Substitutions in a nanobody against pertussis toxin subunit 5

The target was pertussis toxin subunit 5, from Bordetella pertussis: GLPTHLYKNFTVQELALKLKGKNQEFCLTAFMSGRSLVRACLSDAGHEHDTWFDTMLGFAISAYALKSRIALTVEDSPYPGTPGDLLELQICPLNGYCE

The binder began as this nanobody, numbered sequentially along its chain: EVQLVESGGGLVQPGGSLRLSCAASGRISSIIMMAWYRQAPGKGRELVAGIFRNGNTNYADSVKGRFTISRDNAKNTLYLQMNSLRPEDTAVYYCAALTLDSPGLRSDGVIGPDYWGQGTLVTVSS

This is the structural model for those sequences.
């Protein structure tokens, strides 16, 4: 598979949901002081019959609203200039850090 | 299509102050972060300070306590107050904006600004 990258202890600064054609897509932009900005997206394409998209969006909304630190795993995009895929999202401990 | 125009650069002695301004126009509703970057001769551009539309700010360690980023949303103008200036702060300072649908994304998810101003020169010299 494509390379994956783990970014720990970032905070979600922007979260957006939109249609791309007939599919829903959400993207998050996250930041950690002293580090780069990271953006990753998840499409509901291929998830028409499961709850994965809705579950991940719920995690993202919760992290954004609570201003929680997160860890996120991003799989490389095969297409230049396009966002990587959000594979995993962890909300870090309250008032704490992801290990 | 966002236009960014910087002003306020100049020559200043060590220990002095300058205030940079950046006027934003065009499709500004898509901007999620504005930032100041700088580029010293022979070096790459580096982030100096950023401000997200939710008000969160960030600073390079080298400028913390000396520089303050702020934004006037009514005027769509970004500011950088630079105090206690040092010779190593000498650089061309660029206003930059990151938008929601950025095309400048790296494959690993790392992202930088989509729009850049022309730059304003700051020289700190005795």
């Amino acid at each position: 598979g494509l390379p994956t990258h783990l970014y720990k202890n970032f905070t979600v600064q922007e979260l957006a949901l939109k249609l791309k054609g007939k599919n829903q897509e959400f993207c998050l932009t996250a930041f950690m002081s002293g580090r780069s900005l990271v953006r990753a997206c998840l499409s509901d394409a291929g998830h028409e019959h499961d709850t994965w998209f809705d579950t991940m969006l719920g995690f993202a909304i919760s992290a954004y609203a609570l201003k929680s630190r997160i860890a996120l795993t991003v799989e490389d995009s095969p297409y230049p200039g396009t966002p990587g895929d959000l594979l995993e999202l962890q909300i870090c401990p309250l008032n704490g850090y992801c290990e | 299509e966002v236009q960014l125009v910087e002003s306020g650069g100049g020559l200043v002695q060590p220990g002095g102050s300058l205030r940079l301004s950046c006027a934003a126009s065009g499709r500004i509703s898509s901007i999620i972060m504005m930032a100041w970057y700088r580029q010293a001769p022979g070096k790459g551009r580096e982030l100096v300070a950023g401000i997200f539309r939710n008000g969160n700010t960030n600073y390079a360690d080298s400028v913390k306590g000396r520089f303050t980023i702020s934004r006037d949303n009514a005027k769509n103008t970004l500011y950088l107050q630079m105090n206690s200036l040092r010779p190593e702060d000498t650089a061309v300072y660029y206003c930059a904006a990151l938008t929601l649908d950025s095309p400048g994304l790296r494959s690993d998810g790392v992202i930088g600004p989509d729009y850049w101003g022309q730059g304003t020169l700051v020289t700190v010299s005795s």

All structures and binding outcomes here were computed predictions about the interface, and none was checked by experiment.

The first step made S107G in the binder's CDR3, where the serine rested against target D76 and formed a backbone-to-backbone hydrogen bond with target S77. The substitution was predicted to diminish binding, so the starting design remained the parent, the best design so far and the basis for the next step. The variant could not be placed reliably on the target, perhaps because glycine loosened a loop that had little other support.

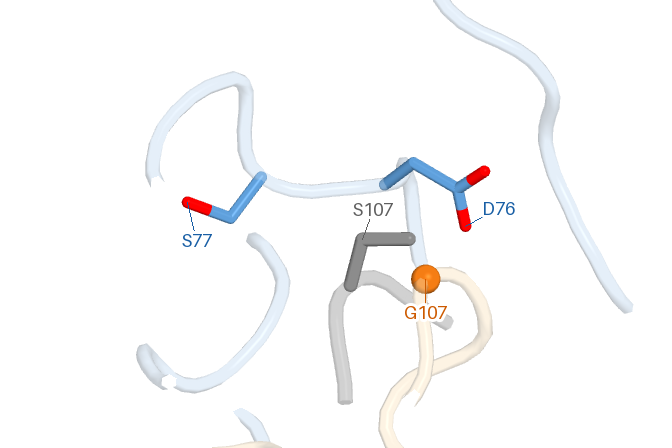
Binder S107G near target D76 and S77, with the old side chain in gray, the new one in orange and target residues in blue. These views use one predicted model apiece and draw its polar contacts as dashes; some don't hold up in repeat predictions, and the text doesn't count them.

Step 2 combined L105G + S107G + G109A. Alongside the serine's contacts, binder L105 lay against target T82 and P83, and binder G109 paired its backbone with that of target R39. Predicted binding diminished, again without a dependable pose. Since S107G had done this alone, the effects of the other two remained unknown.

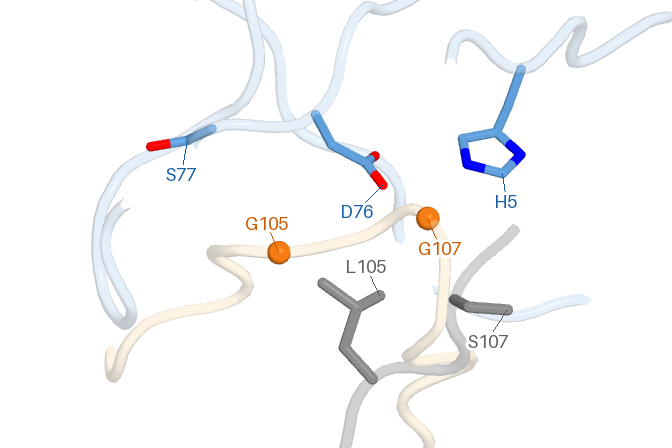
L105G and S107G near target H5, D76 and S77, with the old binder laid onto the new pose.

Step 3 tried G104R + V110L in CDR3. Binder G104 had no lasting contact, while V110 only grazed target Y7, S36, L37 and V38. The pair was predicted to boost binding and became the parent. In a shifted pose, L110 nestled among target Y7, F10, R35, S36 and V38, binder M33 moved from target L37 to F31, and binder L98 reached target L37. R104 found no steady partner, so leucine's longer reach into a partly aromatic patch was the likelier cause, though it was not tested alone.

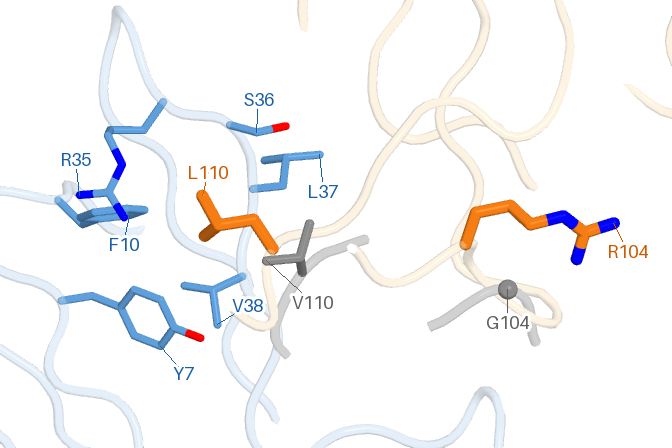
V110L and G104R, with target Y7, F10 and R35 through V38.

In step 4, L110V + I111L restored the valine at that patch and altered its neighbor. Binder I111 had leaned on target L37 and made backbone hydrogen bonds to target S36 and L37. Binding was predicted to diminish sharply, and no trustworthy pose emerged. Valine had allowed a pose in the starting design, which suggested that I111L added damage, perhaps because beta-branched isoleucine better suits an extended backbone.

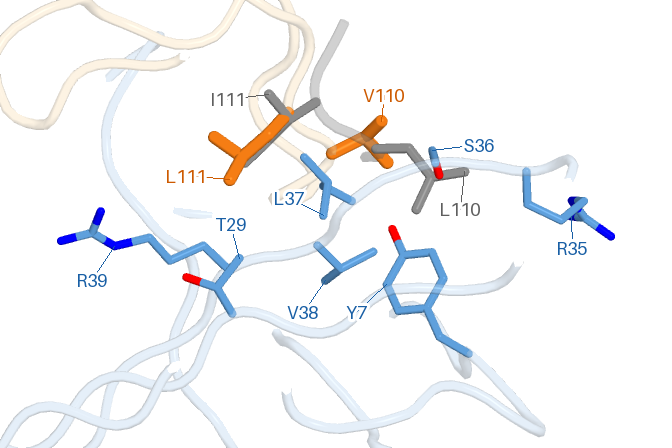
L110V and I111L, with target Y7, T29 and R35 through R39.

Step 5 made the single CDR3 substitution L98F, at a leucine that touched target L37. This boosted predicted binding and was carried forward. F98 met the same L37 and gained no new partner, so the contacts alone did not explain the gain. The broader ring may have covered that hydrophobic side chain more fully.

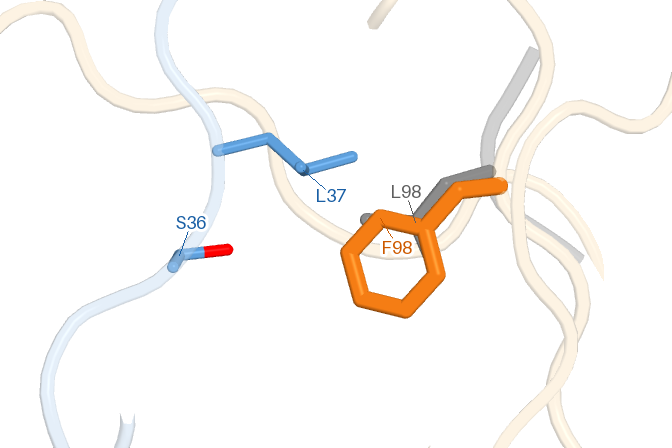
L98F beside target S36 and L37.

Step 6 spanned all three CDRs with M33F + N58S + S102L. Binder M33 and N58 both sat against target F31, and binder S102 brushed target G81. Predicted binding was essentially unchanged, and the parent was kept. F33 touched target F31 and L37, S58 still met F31, and L102 had no steady partner. Binder I32 lost target E14 and T29, however, and binder N54 lost its hydrogen bond to the target Q13 backbone, so gains and losses may have cancelled.

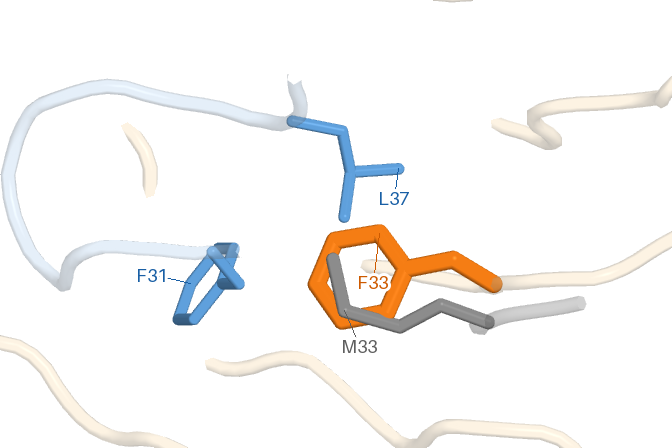
M33F beside target F31 and L37.

Next came M33R + F52L + L110M. In the parent, M33 touched target F31, F52 lay across target Q13, F31 and L37, and L110 occupied the patch around target Y7 and F10. A large drop in binding was predicted, with no reliable pose to inspect. A charge beside a hydrophobic surface, the loss of an aromatic ring and a more flexible chain at position 110 could each have contributed.

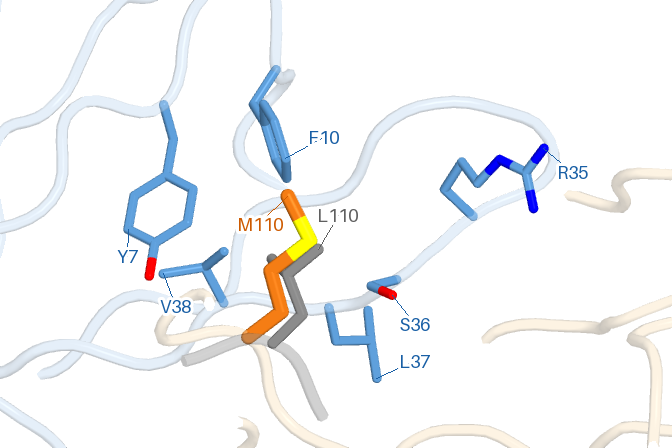
L110M, with target Y7, F10 and R35 through V38.

Step 8 tested L100Q, at a CDR3 leucine resting on target R39. Binding was predicted to stay about level, and the substitution was not kept. Q100 made a backbone hydrogen bond to R39, and binder D101 gained a salt bridge with the same arginine, while binder I32 traded target E14 and T29 for L37. Leucine was apparently dispensable here, and the added polar contacts brought no net benefit.

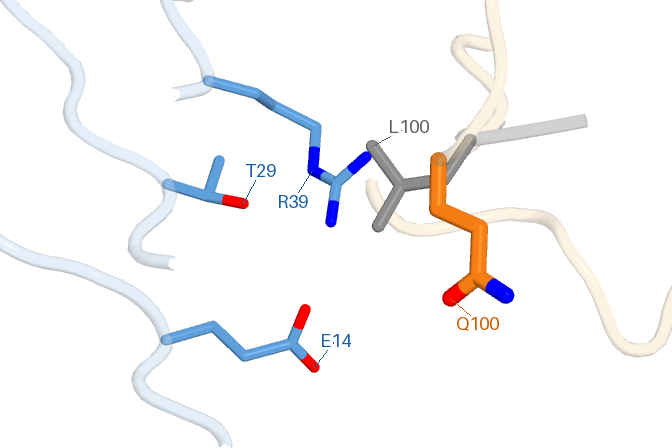
L100Q, with target E14, T29 and R39.

Step 9 introduced I28T + S107G + G112Y. Binder I28 in CDR1 had no steady contact, S107 by now only skimmed target H5, and G112 just reached target S36. Together they were predicted to boost binding, and all three passed into the parent. Y112 settled against target S36, while T28 and G107 gained nothing. Binder G109 acquired a backbone hydrogen bond to target Y7, and binder N56 moved its hydrogen bond onto the backbone of target Q13. The tyrosine's added surface was a plausible cause, though not an isolated one. S107G may have been tolerable this time because the serine had already lost its hold on target D76 and S77.

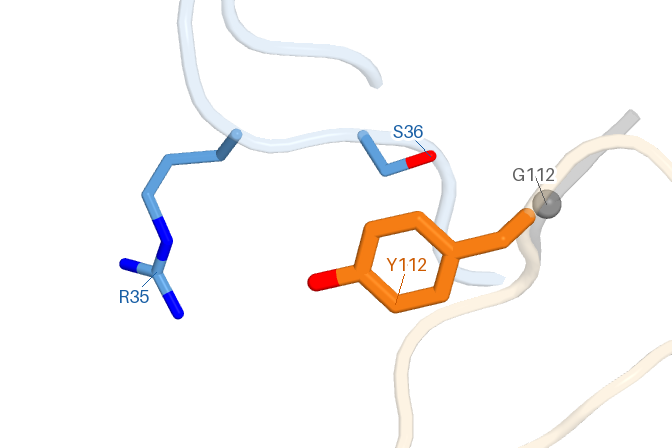
G112Y beside target R35 and S36.

Step 10 applied L100W + I111F + Y112N. Binder L100 lightly touched target R39, I111 held target S36 and L37 through its backbone while lying against L37 and R39, and Y112 covered S36. The set was predicted to diminish binding greatly and gave no dependable pose. Two bulky rings may have crowded the area around target R39, while asparagine offered less surface than tyrosine.

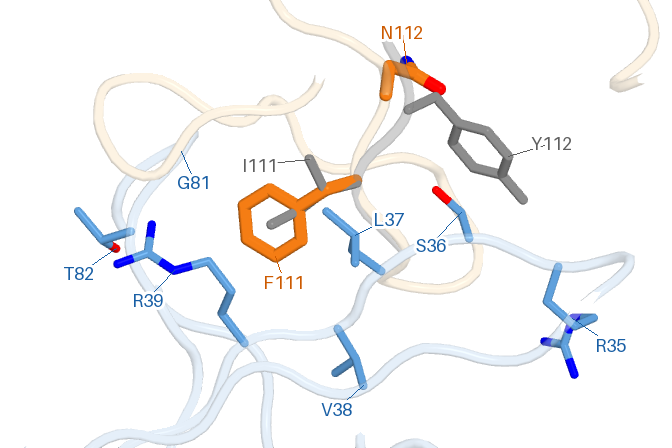
I111F and Y112N, with target R35 through R39, G81 and T82.

In step 11, N54K + N56T + G109E replaced two CDR2 asparagines that hydrogen bonded to the target Q13 backbone, and a glycine whose backbone bonded to target Y7. Predicted binding fell steeply, and the complex could not be modelled with confidence. Lysine and threonine may have lacked the geometry for those bonds, or glutamate may not have fitted where glycine had.

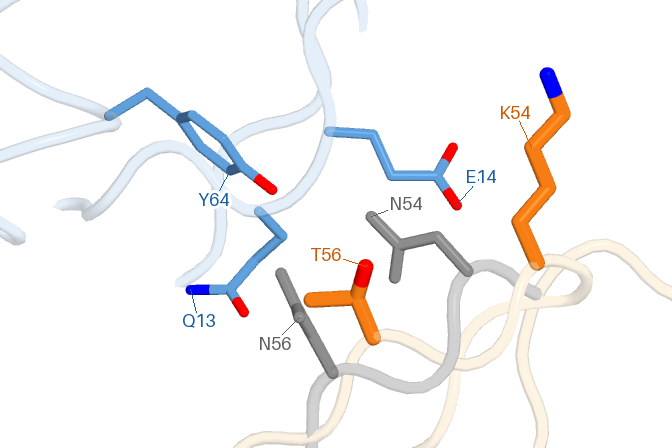
N56T and N54K, with target Q13, E14 and Y64.

Step 12 made L100D + G107L + Y112L. The first two binder residues had only glancing contact with target R39 and H5, respectively, whereas Y112 pressed on target S36. Binding was predicted to diminish markedly. D100 and L107 remained marginal, L112 had no steady contact, and the hydrogen bonds from binder N56 and G109 disappeared. A new salt bridge between binder D108 and target R35 did not compensate. Losing the tyrosine was a reasonable suspect, though only one of three.

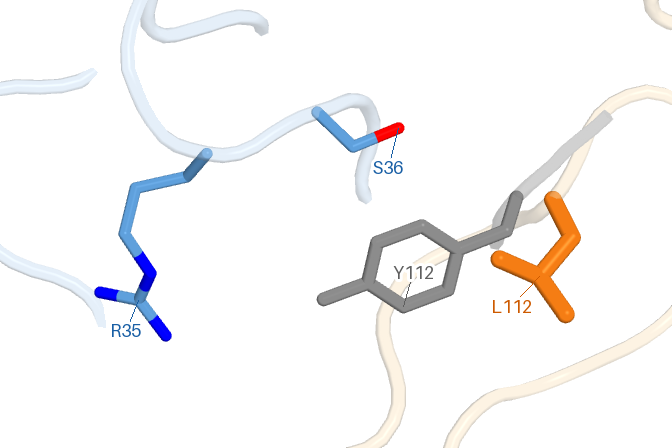
Y112L beside target R35 and S36.

Step 13 changed CDR2 with N56G + N58R, where N56 bonded to the target Q13 backbone and N58 lay on target F31. This diminished predicted binding. R58 kept the F31 contact and hydrogen bonded to Q13, and binder R104 gained bonds to the backbone of target S77, Y79 and T82. However, G56 lost touch with the target, and binder G109 lost its bond to target Y7. The bonds given up may have been worth more than those made by long, flexible arginines.

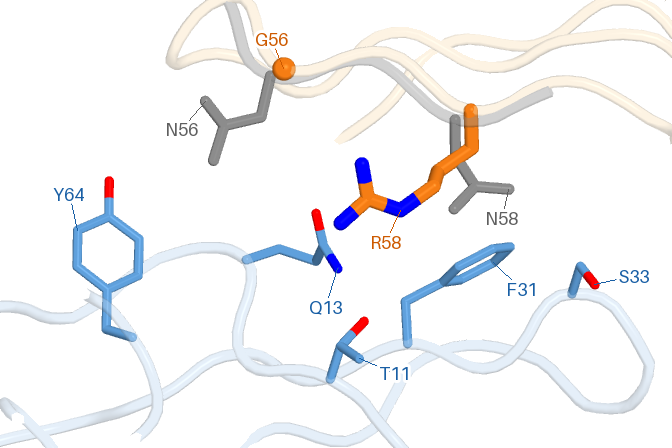
N58R and N56G, with target T11, Q13, F31, S33 and Y64.

T28I + L110I + Y112L followed in step 14. Binder T28 had no steady partner, L110 touched target Y7, F10, R35, S36 and V38, and Y112 touched S36. The prediction was for much diminished binding. The pose shifted, I110 retained only Y7, neither I28 nor L112 held a contact, and binder N54 and N56 lost the target Q13 backbone. Isoleucine matches leucine in size but branches closer to the backbone, so its shape probably suited the patch less well.

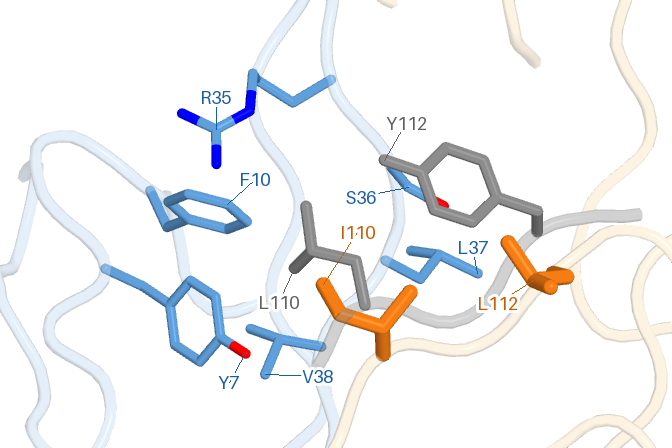
L110I and Y112L, with target Y7, F10 and R35 through V38.

Step 15 tried R53Y + D108V + I111L. Binder R53 formed a salt bridge with target E14, D108 made a backbone hydrogen bond to target Y7, and I111 engaged target S36, L37 and R39. These substitutions were predicted to diminish binding severely, leaving no credible pose. Tyrosine could not supply the charge for the salt bridge, and I111L had also featured in step 4, but the loss could not be assigned to one position.

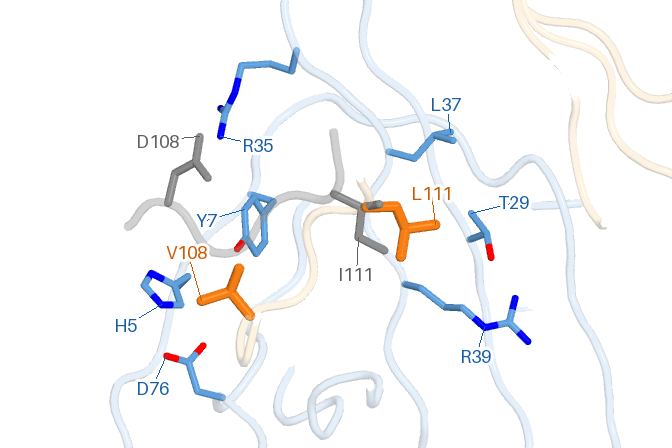
I111L and D108V, with target residues including H5, Y7, L37 and R39.

Step 16 used R53Y + L110I + Y112G, at the binder residues that met target E14, the Y7 and F10 patch, and S36, respectively. Predicted binding dropped far below the parent's, and the binder's placement was uncertain. Removing a charge, reshaping the leucine and deleting a ring probably disturbed several supports at once.

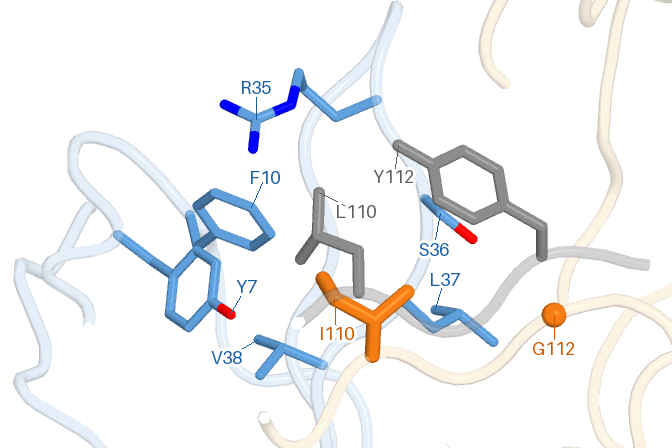
L110I and Y112G, with target Y7, F10 and R35 through V38.

In step 17, L100V + D108R replaced the leucine that grazed target R39 and the aspartate whose backbone bonded to target Y7. The pair was predicted to diminish binding strongly. V100 stayed peripheral, while R108 kept the Y7 bond and added contact with target H5, including a backbone hydrogen bond. Elsewhere, binder M33, N56 and L110 lost target F31, the Q13 backbone and F10, respectively. As position 100 had tolerated glutamine, the charge reversal near target R35 seemed the likelier cause, though neither substitution was tested alone.

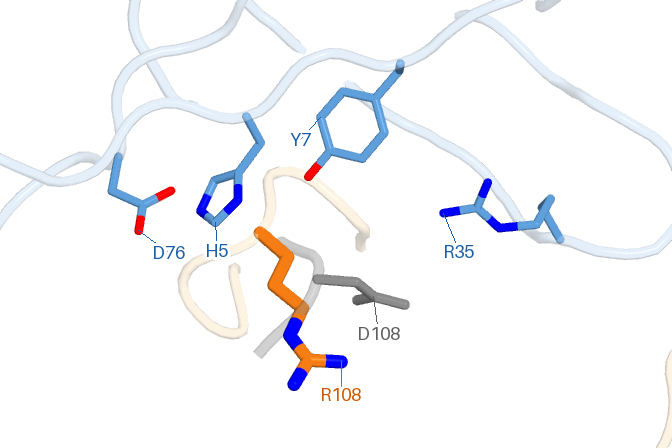
D108R, with target H5, Y7, R35 and D76.

Step 18 made P103L + G109S, where the proline lay against target G81 and the glycine's backbone bonded to target Y7. Binding was predicted to diminish. L103 kept G81 and added a backbone hydrogen bond to it, and S109 now leaned on Y7 instead of bonding to it. Binder D108 also lost its Y7 bond, and binder L110 lost target F10 and R35. Even a small side chain at 109 may have displaced its neighbors, although removing the proline could also have reshaped the loop.

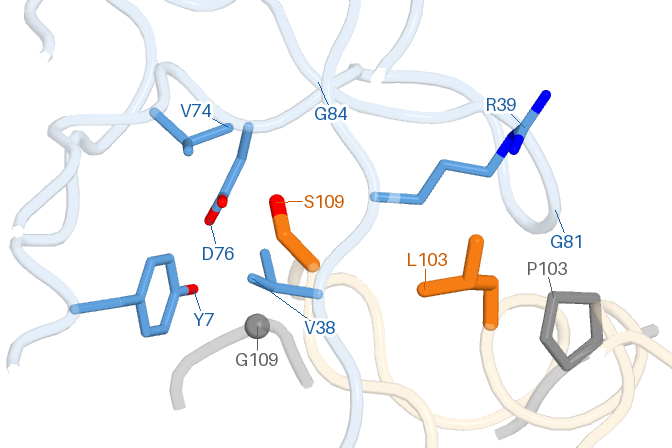
G109S and P103L, with target residues including Y7, V38, R39 and G81.

The best design overall was the parent from step 9, carrying I28T + L98F + G104R + S107G + V110L + G112Y. It was predicted to bind far better than the starting nanobody, with moderate confidence in the modelled interface.

Its sequence was: EVQLVESGGGLVQPGGSLRLSCAASGRTSSIIMMAWYRQAPGKGRELVAGIFRNGNTNYADSVKGRFTISRDNAKNTLYLQMNSLRPEDTAVYYCAAFTLDSPRLRGDGLIYPDYWGQGTLVTVSS

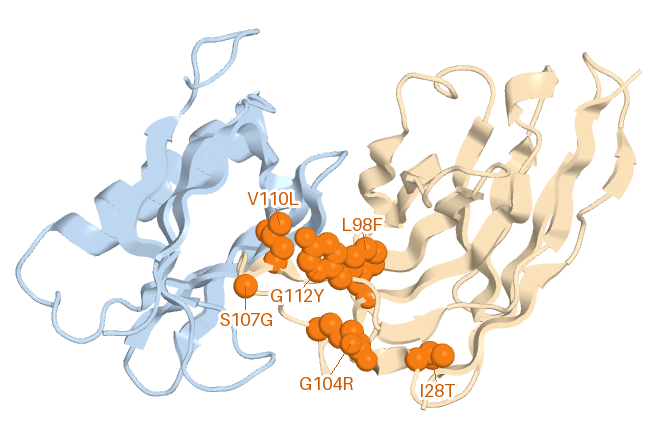
The whole final complex, with the target in pale blue, the binder in pale orange and the side chains that differ from the start as orange spheres.

Taken together, the predictions favored a binder whose CDR3 ran along target R35 through R39. They preferred leucine at binder position 110, reaching target Y7, F10 and V38, and isoleucine at 111, pairing its backbone with target L37. Aromatic rings suited the flanks: tyrosine at 112 against target S36, and phenylalanine at 98 against target L37, the only gain traced to a single substitution. Binder D108 and G109 held target Y7 through backbone hydrogen bonds.

Outside CDR3, the favored design kept hydrophobic M33 and F52 over target F31 and L37, positively charged R53 opposite target E14, and the short amides of N54 and N56 at the target Q13 backbone. Binder positions 28, 100, 104 and 107 contributed little direct contact in that design.

The predictions disfavored designs with beta-branched residues at binder position 110, added side chains at 109, leucine or phenylalanine at 111, smaller residues at 112, or loss of the original charge at 53 or 108. Each of those warnings came from combined substitutions, so none was established alone. New hydrogen bonds and salt bridges elsewhere did not raise predicted binding when the central contacts were lost.